# A nanobody interface on the CBS domain protein MJ0729

A lone cysteine sits in a surface loop of MJ0729, a CBS domain-containing protein from Methanococcales. It marks one side of a site where exposed leucines mix with acidic residues, and this site is the target of a 116-residue nanobody.

Target sequence: MMIMKVKEVMNKDFIKISPNDIGGEVVQTLYKEKKNYAPVIEDGKLVGWITALDLLIGCKHSKIEDLMLLIDEIKILKENDEVTDELIDEIIKNEDIAYPVINDRDEVVGTLSVFDLLKYYKNR

Starting nanobody: QLQLVESGGGLVQAGGSLRLSCTASGSVVQMGWFRQGPGKEREFVAYISIKRGKIFYADSVKGRFTISRDNAKNTLYLQMNSLKSEDTAVYYCAATANYNPELDVWGKGTRVTVSS

Here is the predicted structure of the unmutated complex.
């Protein structure tokens, strides 16, 4: 039986944001890269999550550490997690867009978006 | 889908106070107040993250406005004190839905007029 793991589907070319970055600059980066989310990373480790919304534009002078969602406010995947029907059902139910992906050392190794899942299933 | 309903706007004399309310019909993760004055671009006023309770204000309202939330009523408040004529605007509630944090949902707005 073939088991699909998150690391086989995830995007490894993700935007990296520092907690010391400034909101307005991060909005510009997100627009340029056509992304609506990014992990906030300190010393390779996940410390928060940024989604694109008017808050970042309005708080353009604030540090990301003050604007980010905290790790206990988001769902986090591990790279060796299985992409199960239960996970897919949860994504559909919650209408989630993307998740940070970490390894066993809590280092950020990717992001998994609904778009990544669609690309993977299309190419099977 | 998620709906936001603002209330509490009106006419008030400079130096006066108003309290705005915004009730959300569903689960939200971040909420805020924005405003659009006559002939101006929409601008940020105040923000709260729901789970974390982190609060931010625009410099122009800091010390005069207070944002707060009643979790039981799923209602966001903006207490506006020491109002100035430049606070005249349509005030909009905006929120990020729990099920789709990428999309902002906006209310229809409530008008605040501050007279001299």
């Amino acid at each position: 039986m073939m088991i699909m793991k998150v690391k086989e589907v995830m995007n490894k070319d993700f935007i990296k944001i520092s907690p010391n970055d400034i909101g307005g600059e991060v909005v510009q980066t997100l627009y340029k890269e056509k992304k609506n989310y990014a992990p906030v990373i300190e010393d390779g480790k996940l410390v928060g999550w940024i989604t694109a919304l008017d808050l970042l534009i309005g708080c353009k002078h604030s540090k990301i550490e003050d604007l980010m969602l905290l790790i206990d406010e988001i769902k986090i995947l591990k790279e060796n997690d299985e992409v199960t029907d239960e996970l897919i059902d949860e994504i559909i139910k919650n209408e989630d867009i993307a998740y940070p992906v970490i390894n066993d050392r809590d280092e950020v190794v990717g992001t998994l978006s609904v778009f990544d899942l669609l690309k993977y299933y299309k190419n099977r | 889908q998620l709906q936001l309903v603002e209330s509490g706007g009106g006419l008030v004399q400079a130096g006066g106070s108003l309290r705005l309310s915004c009730t959300a019909s569903g689960s939200v993760v971040q909420m805020g107040w924005f405003r659009q004055g006559p002939g101006k671009e929409r601008e940020f006023v105040a923000y709260i993250s729901i789970k974390r309770g982190k609060i931010f204000y625009a410099d122009s309202v800091k010390g005069r406005f207070t944002i707060s939330r009643d979790n039981a009523k799923n209602t966001l408040y903006l207490q506006m004190n020491s109002l100035k004529s430049e606070d005249t605007a349509v005030y909009y509630c905006a929120a990020t839905a729990n099920y789709n944090p990428e999309l902002d949902v906006w209310g229809k707005g409530t008008r605040v007029t501050v007279s001299s």

All structures and outcomes are computed rather than measured, with each effect inferred by comparing predicted complexes. Residues are numbered sequentially along each chain, without an antibody numbering scheme. Each mutant is made from, and compared with, the best design so far, called the template.

In the starting model, binder F44 and F56 lie against the cysteine, target C59, while binder Y47 and Q30 cover target L55 and L69. Binder K54 forms a salt bridge with target D66, and the nanobody's third binding loop, CDR3, reaches target N36, N94 and I97.

## CDR3 and CDR2 at the polar rim

The binder mutation D104L strengthens predicted binding. The original aspartate sits close to target D54, placing two negative charges together. Leucine instead packs against target A52, D54 and L55, and binder Q30 gains contact with target L55. Relief of repulsion and added nonpolar packing probably both contribute. L104 is carried forward.

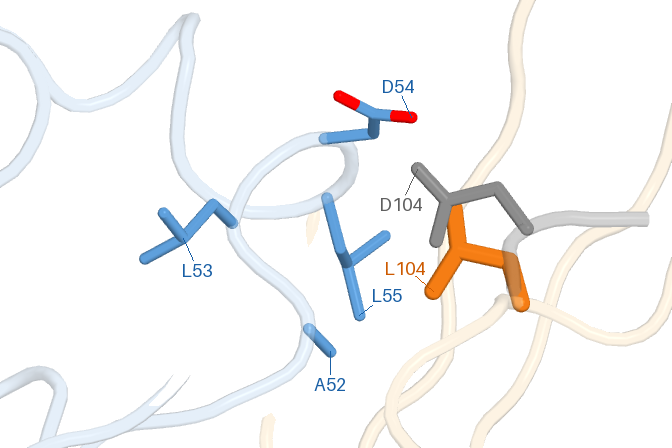
D104L beside target A52, L53, D54 and L55, with the old side chain in gray, the new one in orange and target residues in blue. The close-ups each come from a single predicted structure, whose polar contacts are dashed; the text counts only contacts that most of the models share.

With E102G, predicted binding is again stronger. The glutamate hydrogen-bonds to target N36 and rests on I97, whereas glycine gives up both contacts and bonds to target T51 through its backbone. Removing the side chain may let the loop settle closer to the surface, and it also takes a negative charge away from an acidic site. This mutant becomes the template.

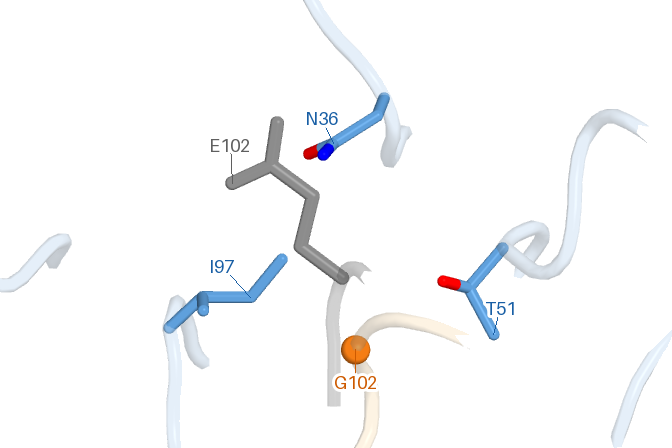
E102G with target N36, T51 and I97.

K51I makes predicted binding much weaker. In the template, binder K51 lies along target D72 and forms a salt bridge with it. Isoleucine touches target E73 but cannot pair with either carboxylate, so the lost charge pair is the likely cause. Elsewhere, contact with target D54 passes from binder F34 to L104. The template keeps K51.

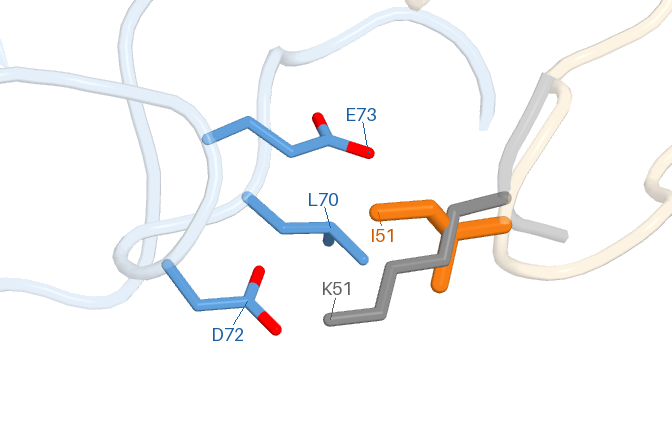
K51I near target L70, D72 and E73.

## The patch around target L55, C59 and L67

Y47H leads to a large drop in predicted binding. Tyrosine rests against target L55, while histidine only grazes D66 and L67, and binder F34 loses its contact with target D54. The smaller, more polar ring appears to cover the exposed leucine poorly without making a useful bond in return. The mutation is discarded.

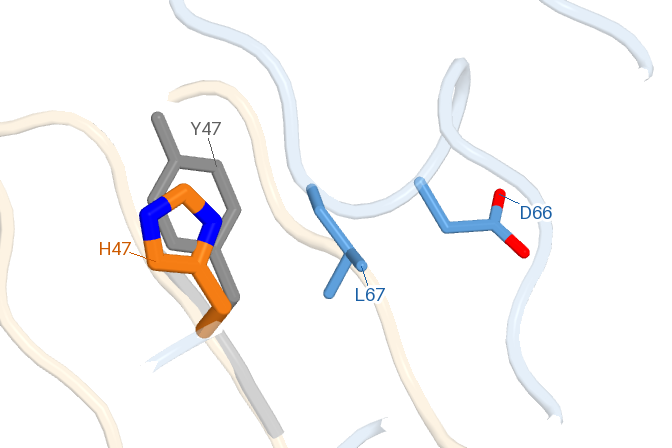
Y47H near target D66 and L67, with the old binder laid onto the new pose.

The F56R mutant is predicted to bind far more weakly. The phenylalanine ring lies across target C59, D66 and L67, and with arginine the binder can no longer be placed reliably. Although an aspartate is nearby, this spot seems to suit a flat, nonpolar ring better than a flexible cation. F56 stays.

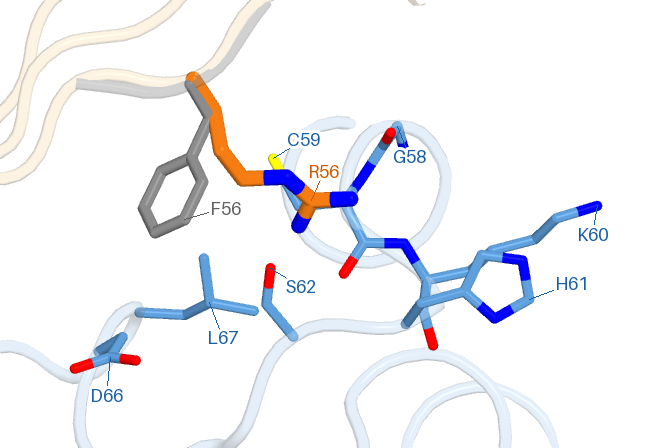
F56R laid onto the earlier design's pose, with target G58 to S62, D66 and L67.

Combining Q30R with N100S weakens predicted binding sharply. In the template, binder Q30 hydrogen-bonds to the backbone of target L67 and touches L69, while binder N100 meets target D96. The mutant has no dependable pose from which to read new contacts. Arginine may fit poorly in the glutamine's space, but the two effects cannot be separated, and neither mutation is kept.

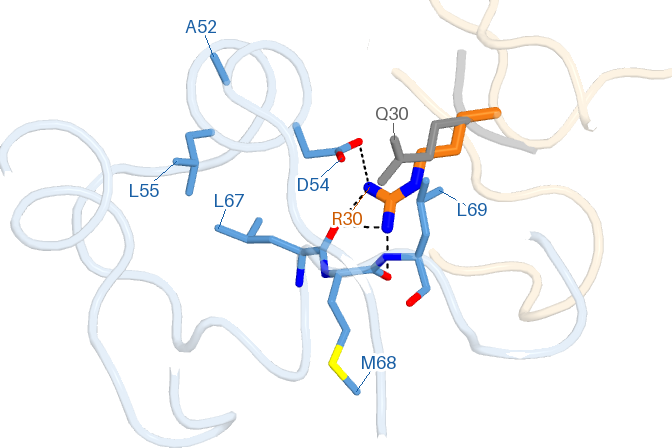
Q30R among target A52, D54, L55, L67, M68 and L69.

## The loops along target E65 to K75

K51S together with L104D gives much weaker predicted binding. Serine trades the salt bridge to target D72 for a hydrogen bond to E73. Binder position 104 touches target A52 with either side chain, but now carries a negative charge again. Binder Y99 gains a backbone bond to target E73 and contact with I74, while binder Q30 loses its bond to target L67 and binder F56 leaves target D66. The result agrees with the single mutants at both positions, although their shares here are unknown. The template is unchanged.

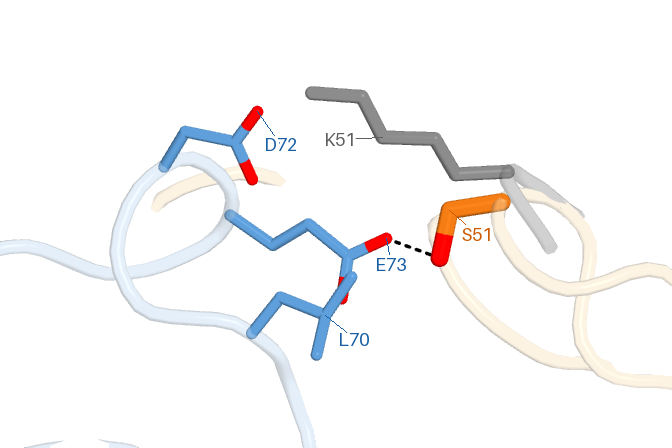
K51S with target L70, D72 and E73.

For R52N with Y99E, predicted binding is far weaker. Binder R52 hydrogen-bonds to the backbone of target E65 and M68 and lies against L70, whereas binder Y99 only brushes target E73, K75 and D96. The mutant's placement is uncertain. Asparagine is probably too short to replace the arginine's bonds, and glutamate would bring another acid near target E73 and D96. Either could explain the loss, and both are dropped.

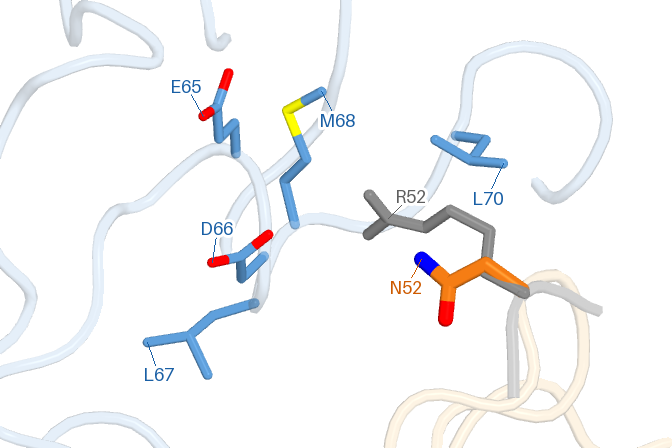
R52N laid onto the earlier design's pose, with target E65 to M68 and L70.

N98L paired with N100H makes predicted binding much stronger. Binder N98 hardly reaches target E73, but leucine packs against it. At binder position 100, simple contact with target D96 becomes hydrogen bonding and packing with both N94 and D96. Between the two, binder Y99 gains a backbone-to-backbone bond with target E73 and settles against E73 and I74. The whole segment appears better seated, so the credit belongs to the pair, and both enter the template.

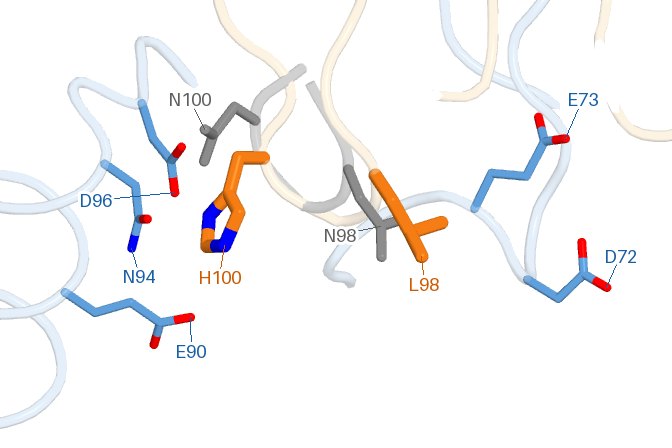
N98L and N100H with target D72, E73, E90, N94 and D96.

## Binder position 47 and the binding loops

The double mutant V29A and Y47R shows stronger predicted binding. Alanine keeps the valine's contact with target E73 but loses L69. Where tyrosine only rests on target L55, arginine lies along L55, C59 and L67 and hydrogen-bonds to the backbone of both leucines. Its long aliphatic stem and polar tip plausibly suit a nonpolar patch edged by carbonyls, although its effect is not isolated from that of V29A.

Other contacts shift as well. Binder K51 gains packing with target D72, binder Y99 a backbone bond with target K75, and binder P101 contact with target I74. In exchange, binder T96 leaves target L69, binder H100 loses its bond to target N94, and binder P101 parts from the target's own Y99. Both mutations are carried forward.

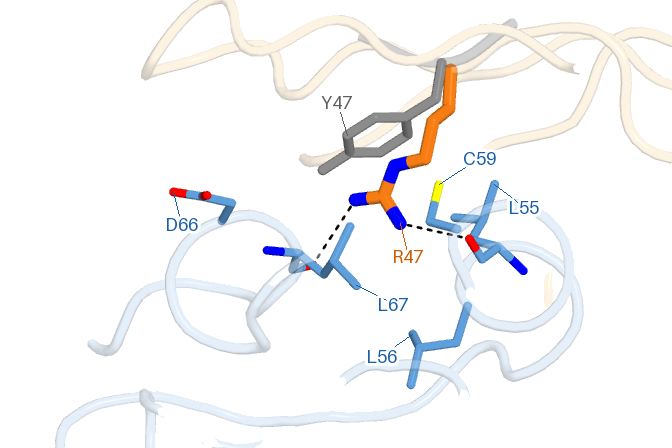
Y47R with target L55, L56, C59, D66 and L67.

Y99M with G102I greatly weakens predicted binding. In the template, binder Y99 pairs its backbone with target E73 and K75 and packs against E73 and I74, while the backbone of binder G102 bonds to target T51. No reliable arrangement emerges for the mutant. Backbone bonds still depend on the side chains that shape a loop, so a branched residue in place of glycine, or the loss of the aromatic ring, could disrupt them. The pair is not retained.

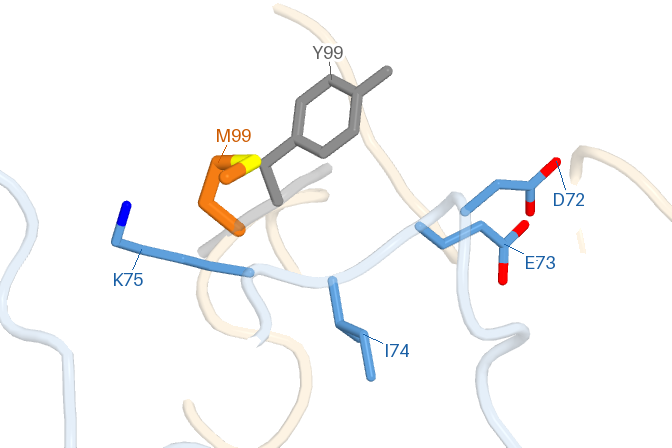
Y99M laid onto the earlier design's pose, beside target D72 to K75.

Predicted binding also falls steeply with Y99S and P101Y. These mutations remove the tyrosine that lies along target E73 and I74 and the proline that touches target L69 and I74. The resulting pose is too uncertain to interpret. Proline may hold the loop in shape for its backbone bonds, but this mutant, like the previous one, lacks Y99, which alone might explain both results. The template stands.

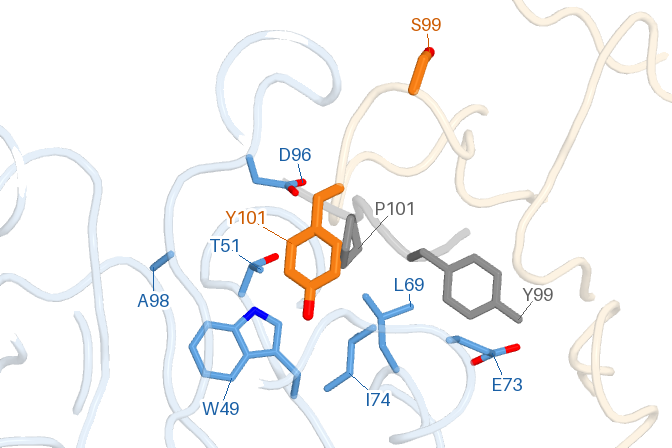
P101Y and Y99S with target W49, T51, L69, E73, I74, D96 and A98.

R52M combined with L98T is predicted to bind much more weakly. Binder R52 bonds to the backbone of target E65 and covers L70, and binder L98 rests on target E73. Neither replacement can be located with confidence. Methionine keeps much of the arginine's length but cannot donate its hydrogen bond, while threonine offers less reach and nonpolar surface than leucine. Both losses may matter, and R52 and L98 remain.

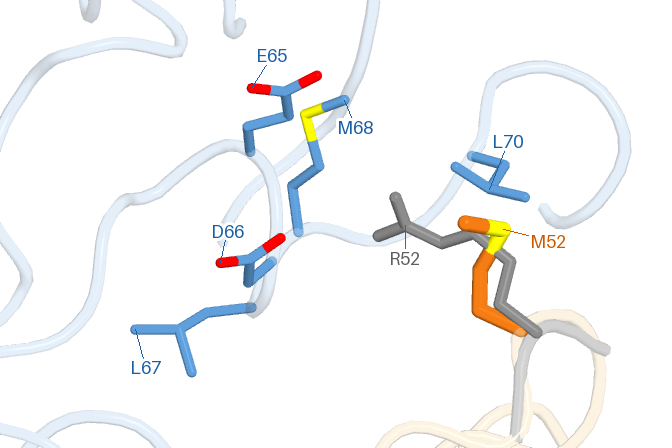
R52M laid onto the earlier design's pose, near target E65 to M68 and L70.

With K51R and H100N, predicted binding becomes far weaker. The template has the salt bridge from binder K51 to target D72, and its H100 bonds to target E90 and D96 while touching N94. The mutant yields no trustworthy pose. Because arginine preserves the positive charge, lost charge at position 51 cannot be the explanation. The bulkier cation or the shorter reach of asparagine may be responsible, and neither is adopted.

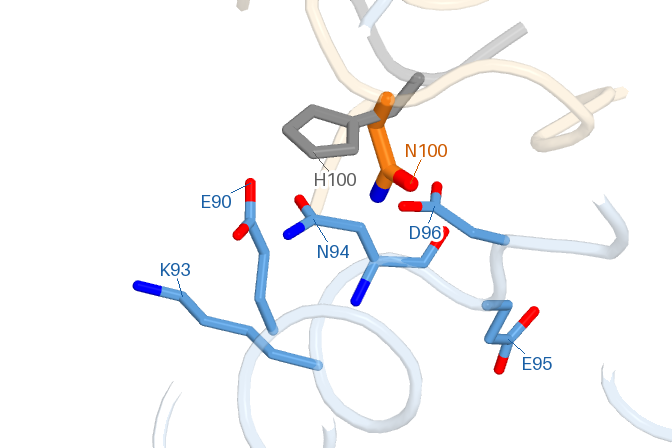
H100N laid onto the earlier design's pose, with target E90 and K93 to D96.

## The framework face and the CDR3 turn

R47F with P101E weakens predicted binding. Phenylalanine still covers target L55 but gives up the arginine's backbone bonds and its contacts with target C59 and L67. Glutamate exchanges the proline's packing on target L69 and I74 for a backbone bond to target W49 and contact with target Y99, and its charge lands close to target D96. Binder Q30 and F34 also leave target L55, and binder Y99 loses its bond to target K75. Lost bonds and repulsion are both plausible causes, and the template keeps R47 and P101.

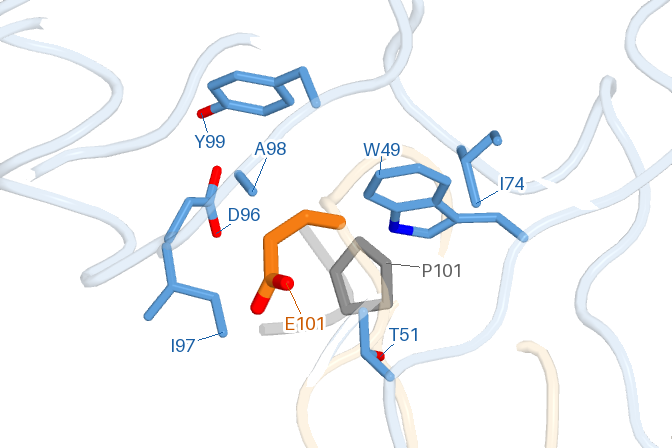
P101E with target W49, T51, I74 and D96 to Y99.

F56Y results in much weaker predicted binding. Phenylalanine fits against target C59, S62, D66 and L67, whereas the tyrosine mutant has no well-defined placement. The contacts do not show why one hydroxyl costs so much. Taken with F56R, the result suggests a snug spot with little tolerance for added length or polarity. F56 is retained.

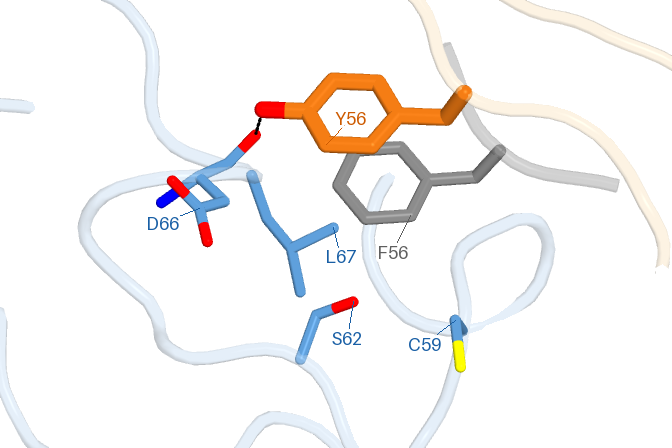
F56Y with target C59, S62, D66 and L67.

## The whole interface

The best design carries V29A, Y47R, N98L, N100H, E102G and D104L, and its predicted binding is much stronger than that of the starting nanobody. Its interface is modelled with confidence, although whether it really binds is unknown.

Final nanobody: QLQLVESGGGLVQAGGSLRLSCTASGSVAQMGWFRQGPGKEREFVARISIKRGKIFYADSVKGRFTISRDNAKNTLYLQMNSLKSEDTAVYYCAATALYHPGLLVWGKGTRVTVSS

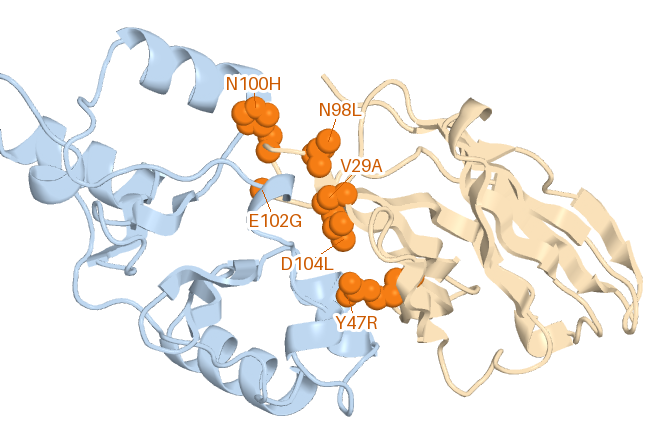
The final complex, with the target in pale blue, the binder in pale orange and the side chains that differ from the start as orange spheres.

The predictions favor a binder that covers the nonpolar patch around target L55, C59, L67 and L69 while bonding to the backbone beside it. Binder F44, F56 and L104 supply nonpolar packing, and binder Q30, R47 and R52 combine packing with hydrogen bonds to the target's main chain. At the acidic rim, the preferred design has lysines at binder positions 51 and 54, facing target D72 and D66, and histidine at 100, facing target E90 and D96. In CDR3, it sets L98, Y99 and P101 against target E73 to K75 and uses glycine at 102 to approach target T51. Support is most direct at binder positions 47, 51, 56, 102 and 104, where single mutants exist, while the rest comes from paired mutations or contacts alone.

The predictions disfavor acidic side chains in this stretch of CDR3, particularly near target D54 or D96, along with loss of the lysine at binder position 51, histidine at 47, and arginine or tyrosine at 56. Every pair that replaces binder Q30, R52, Y99 or P101 also has weaker predicted binding, so the models favor leaving those residues in place.